Designing a nanobody against an archaeal UPF0201 protein

The chemical problem at this site was to cover a surface that was partly greasy and partly charged. The target, the UPF0201 protein ANME2D_01094 from Archaea, presented strands and loops in which aromatic and aliphatic side chains lay among arginines and acidic residues. A binder had to bury the first kind while accommodating the second.

The target sequence was: MNITVRISALIYPTEVEERVRTAITNLFPIELHLQDFGVPRLYSEGNLESLRKLHMLLREVRILDTARSVLLAGIRGSTTQFSLNKQVAFIGGVNFPAVEESLGSIYVDISAESKEDLLKIIDWLAPQTIDGKPIEEIEL

The starting nanobody was: EVKLVESGGGLVQPGGSLRLSCAASGSDVYSLAMGWYRQTPGKQRDLVADIEFFGDTYYGDSVKGRFTISRDNTKNTVYLQMNSLKPEDTAVYYCYGLNWSFEGYWGQGTQVTVSS

Numbering runs sequentially along each chain and follows no antibody scheme. Every structure here was computed, and the effect of each edit was inferred from those models, with nothing measured.

In the starting model, the binder's CDR2 lay across target L10, R41 and Y107, while its CDR3 reached from target F37 to R6 and D109. Framework residues of the binder met the target loop containing F37, G38 and V39. Each variant was made from the best design so far and compared with it.

Variant 1. W100→H, in CDR3, was predicted to be strongly deleterious. The tryptophan had rested against target R6, Q81, Y107, V108 and D109. With histidine, the model found no reliable placement for the binder, so no new contacts could be read. A smaller, more polar ring probably could not cover this broad patch.

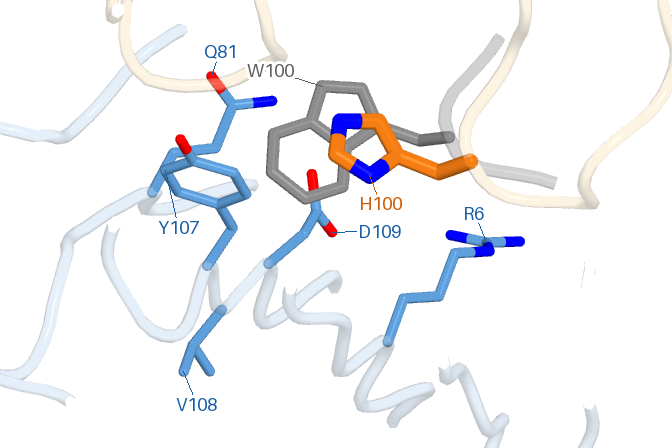
W100→H, overlaid on the earlier pose near target R6, Q81, Y107 and D109, with the old side chain gray, the new one orange and target residues blue. The close-ups each come from a single predicted structure, whose polar contacts are dashed; only those that persist from model to model count as bonds in the text.

Variant 2. W100→F also gave a poorer predicted binder, though the loss was less severe. Phenylalanine still reached target Q81 and D109 but gave up R6, Y107 and V108, and binder L47 slipped away from target G38. Taken with histidine, this suggested that a nonpolar ring recovered part of the interaction, while the full patch needed the breadth of an indole. Tryptophan stayed.

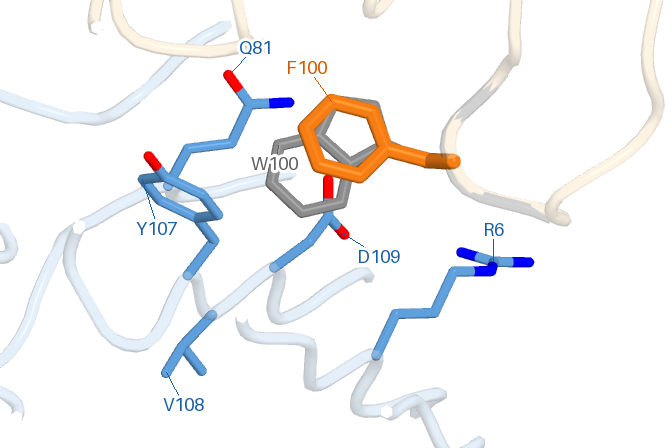
W100→F among target R6, Q81, Y107, V108 and D109.

Variant 3. With T57→G, in CDR2, predicted binding was reduced. The threonine backbone had made a hydrogen bond to target E100, which glycine hardly reached. Binder D56 also lost its hydrogen bond to target Y107, and new interactions, including a salt bridge from binder D50 to target R41, did not compensate. Glycine's flexibility may have loosened this stretch of backbone.

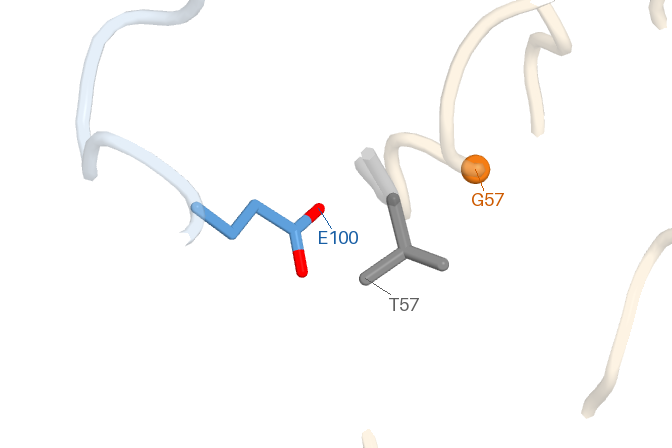
T57→G beside target E100.

Variant 4. F54→H, also in CDR2, was predicted to diminish binding sharply. Phenylalanine had nestled against target Q81, F82 and Y107, whereas histidine kept only Y107. Histidine costs more to remove from water, and it seemed a poor substitute for a hydrophobic ring here.

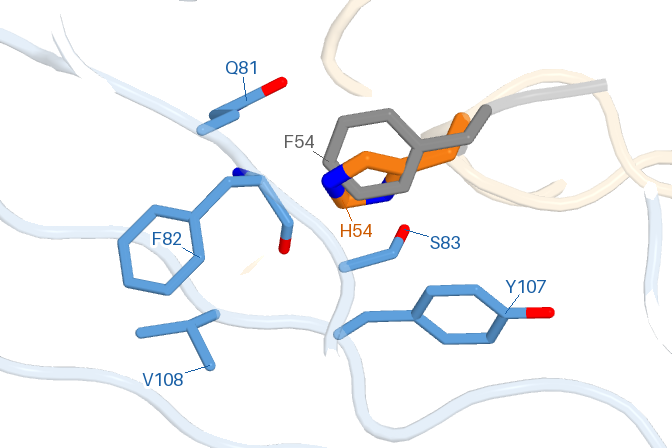
F54→H near target Q81, F82 and Y107.

Variant 5. S101→F, in CDR3, made a far poorer predicted binder. The serine had only grazed target R6, and the variant could not be docked with confidence. The old contact did little to explain so large a loss, although a bulky ring between binder W100 and F102 might have disturbed the loop.

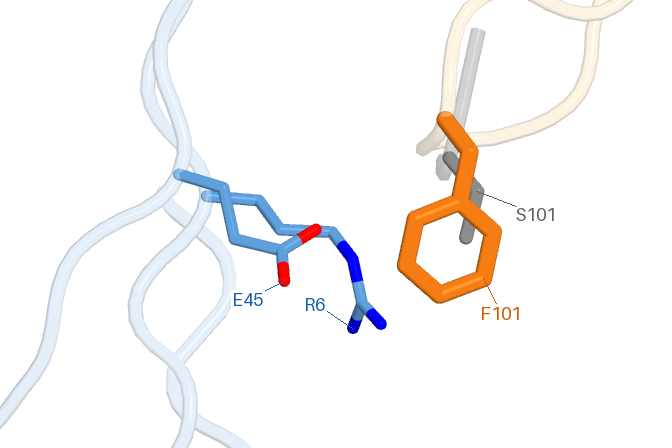
S101→F, overlaid on the earlier pose near target R6 and E45.

Variant 6. D56→Y, in CDR2, was predicted to be highly deleterious. The aspartate had sat close to the like charge of target E100 while hydrogen bonding to target Y107. Tyrosine removed that repulsion, touched both residues and made a hydrogen bond to target S83. However, the bond to Y107 was gone, and despite some gains elsewhere, binder E52 lost target L10 and binder W100 lost target D109. The larger side chain apparently shifted the fit at a cost that outweighed any electrostatic relief.

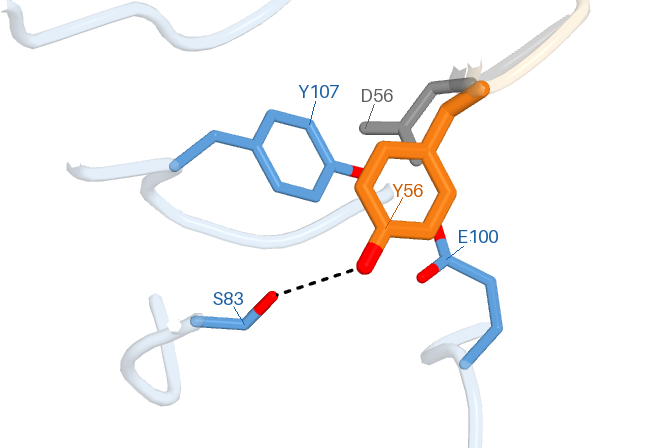
Y56 and the overlaid D56 of the earlier binder, showing D56→Y near target S83, E100 and Y107.

Variant 7. Y30→D, in CDR1, was predicted to boost binding. Tyrosine had merely brushed target R76, but aspartate formed a salt bridge with it, giving that loop arginine a complementary charge. Binder D56 also settled against target G104 and gained hydrogen bonds to the backbone of target E101 and S105, so the benefit may have extended beyond the new pair. This became the best design so far.

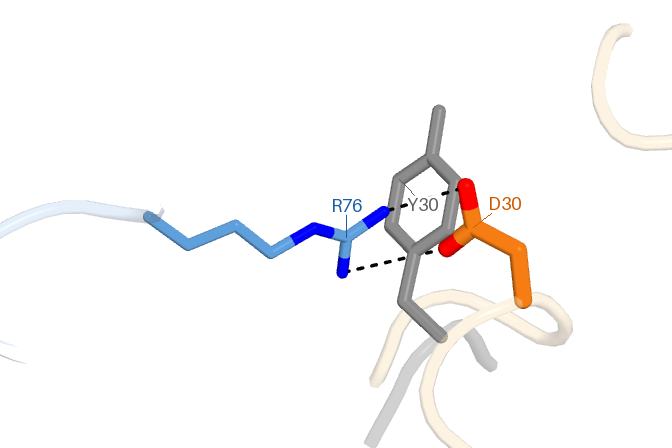
Y30→D beside target R76.

Variant 8. Predicted binding was improved again by S31→L, the next position in CDR1. Serine had hydrogen bonded to target R76, while leucine made no lasting contact with the target. Around it, binder D30 gained a hydrogen bond to target Q81 and binder L32 came against target Y107. In exchange, binder F53 left Y107, L98 left target Q35, and W100 lost a hydrogen bond to Q81. Any benefit from leucine was therefore probably indirect, perhaps through the shape of the loop. The edit was carried forward alongside D30.

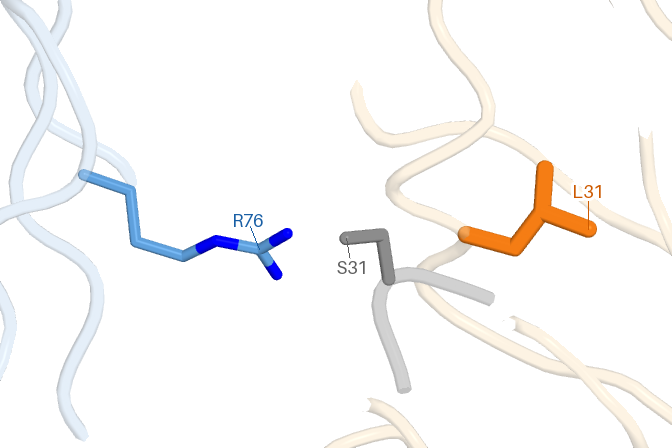
S31→L near target R76.

Variant 9. A33→Y, in CDR1, was predicted to diminish binding greatly. Alanine had been in marginal contact with target R41, and with tyrosine the model gave no trustworthy complex. Binder E52, L98 and F102 already surrounded that arginine, so there was plausibly no room for another ring.

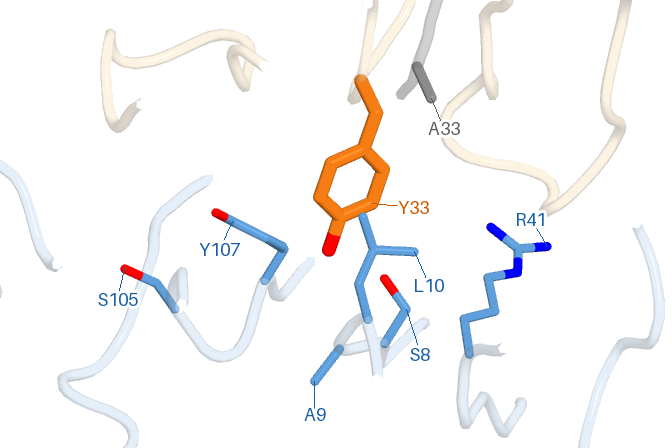
A33→Y near target S8, L10, R41 and Y107.

Variant 10. D30→N was predicted to be deleterious. Asparagine has nearly the shape of aspartate without the charge, and it lost both the salt bridge to target R76 and the hydrogen bond to target Q81. Binder L31 moved against R76, while L32 lost target Y107 and S101 lost a hydrogen bond to target R6. Since aspartate outperformed both tyrosine and asparagine, its negative charge was the likely advantage, and it was retained.

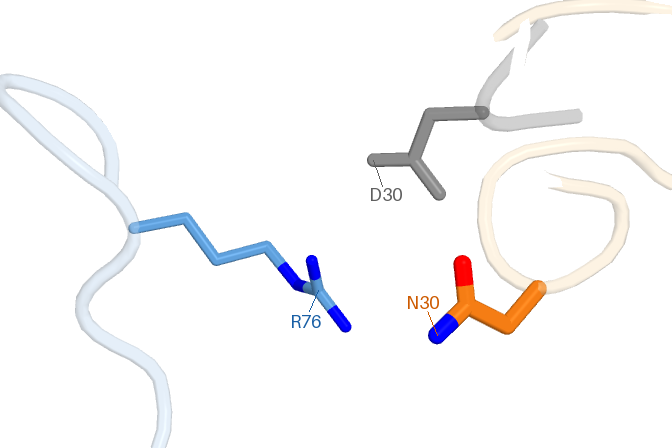
N30 and the overlaid D30 of the earlier binder, showing D30→N beside target R76.

Variant 11. Y58→W, in CDR2, left predicted binding essentially unchanged. Tyrosine had lain against target Y12, P13 and V39, and tryptophan kept Y12 and V39. Either aromatic ring seemed adequate for this hydrophobic patch, so the extra bulk offered no advantage and tyrosine stayed.

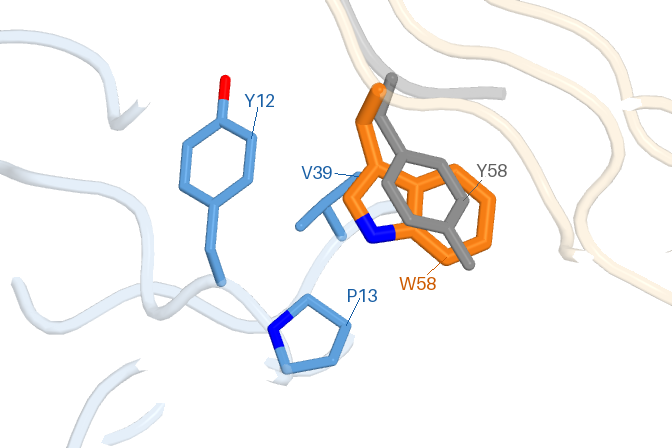
Y58→W against target Y12, P13 and V39.

Variant 12. G55→S, in CDR2, was predicted to be neutral. Both residues only skimmed target E100, but the neighbours rearranged. Binder F54 exchanged target Q81, F82 and Y107 for target P97, binder F53 took over F82, and binder D56 gained a hydrogen bond to target S105. These changes may have offset one another, and the edit was not kept.

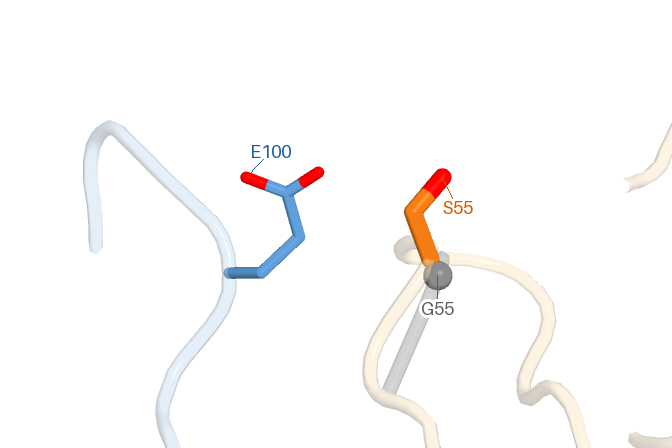
G55→S near target E100.

Variant 13. For L32→T, in CDR1, predicted binding was about the same. Leucine had leaned on target R41 and Y107, whereas the shorter threonine scarcely reached R41. Those leucine contacts were apparently dispensable, a reminder that a visible contact need not contribute much. The best design so far kept its leucine.

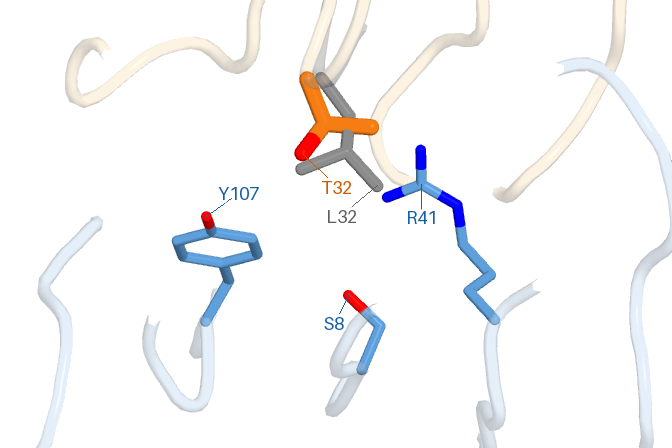
L32→T near target S8, R41 and Y107.

Variant 14. L98→S, in CDR3, yielded a much poorer predicted binder. Leucine had bridged target F37 and R41, while serine reached only F37. Binder T57 also lost a backbone hydrogen bond, by then made to target Y12. A small polar side chain probably left a gap where leucine had supplied a nonpolar surface between the ring and the arginine.

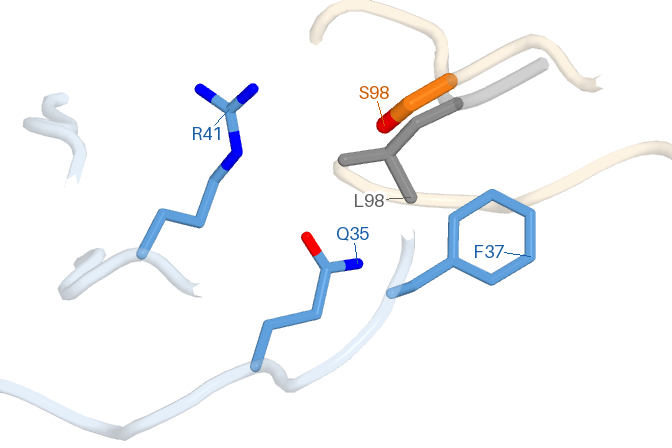
L98→S near target Q35, F37 and R41.

Variant 15. E52→Y, in CDR2, was predicted to be severely deleterious. Tyrosine preserved the contacts with target L10 and Y107, but replaced the salt bridge to target R41 with a hydrogen bond. Binder D56 also lost its bond to the backbone of target S105. An arginine so enclosed by the binder likely needed a countercharge, although the added bulk may have contributed too.

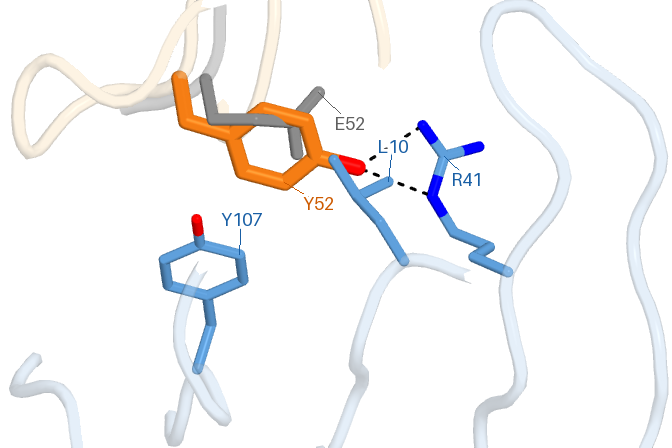
E52→Y among target L10, R41 and Y107.

Variant 16. Y58→R reduced predicted binding drastically. The tyrosine ring had covered target Y12, P13 and V39, and with arginine no dependable binding orientation emerged. Given that tryptophan was tolerated, this patch appeared to prefer an aromatic surface to a flexible, charged chain.

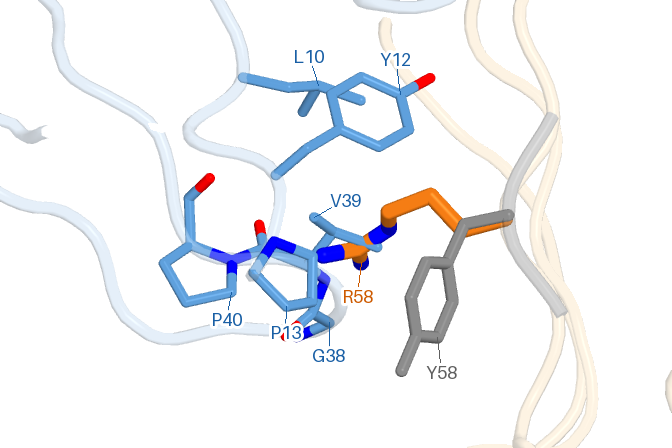
Y58→R, overlaid on the earlier pose near target L10, Y12, P13 and V39.

The best design overall was variant 8, carrying Y30→D + S31→L. It was a far better predicted binder than the starting nanobody, and its interface was modelled with confidence.

Its sequence was: EVKLVESGGGLVQPGGSLRLSCAASGSDVDLLAMGWYRQTPGKQRDLVADIEFFGDTYYGDSVKGRFTISRDNTKNTVYLQMNSLKPEDTAVYYCYGLNWSFEGYWGQGTQVTVSS

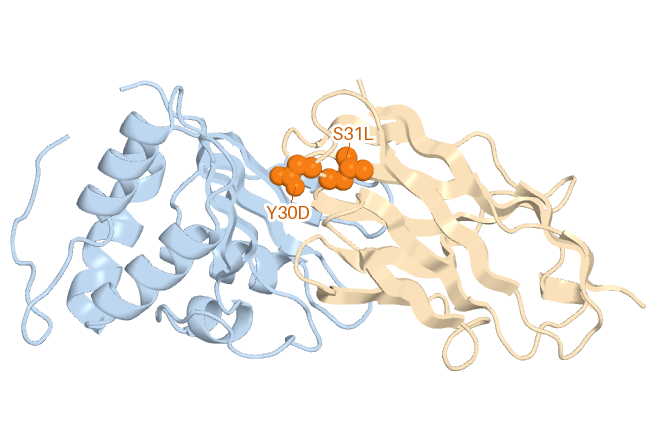
The final complex, with the target pale blue, the binder pale orange and the side chains changed by Y30→D + S31→L as orange spheres.

For this target, the predictions favored acidic partners for its arginines, with binder E52 facing target R41 and binder D30 facing target R76. They favored substantial nonpolar side chains around them: binder W100 over target Q81, Y107 and D109, binder F54 by target F82 and Y107, binder L98 between target F37 and R41, and tyrosine or tryptophan at binder position 58 over target Y12 and V39. Binder D56 and T57 were best kept for their hydrogen bonds, and L31 seemed to help indirectly. Binder F102 and the residues meeting the target's F37 to V39 loop also formed part of the interface, but were never varied.

Binder positions 32 and 55 tolerated the small polar residues tried. The predictions argued against neutralizing the acids, shrinking the main hydrophobic side chains or making them polar, placing glycine at binder position 57, and putting bulky rings at binder positions 33, 56 or 101.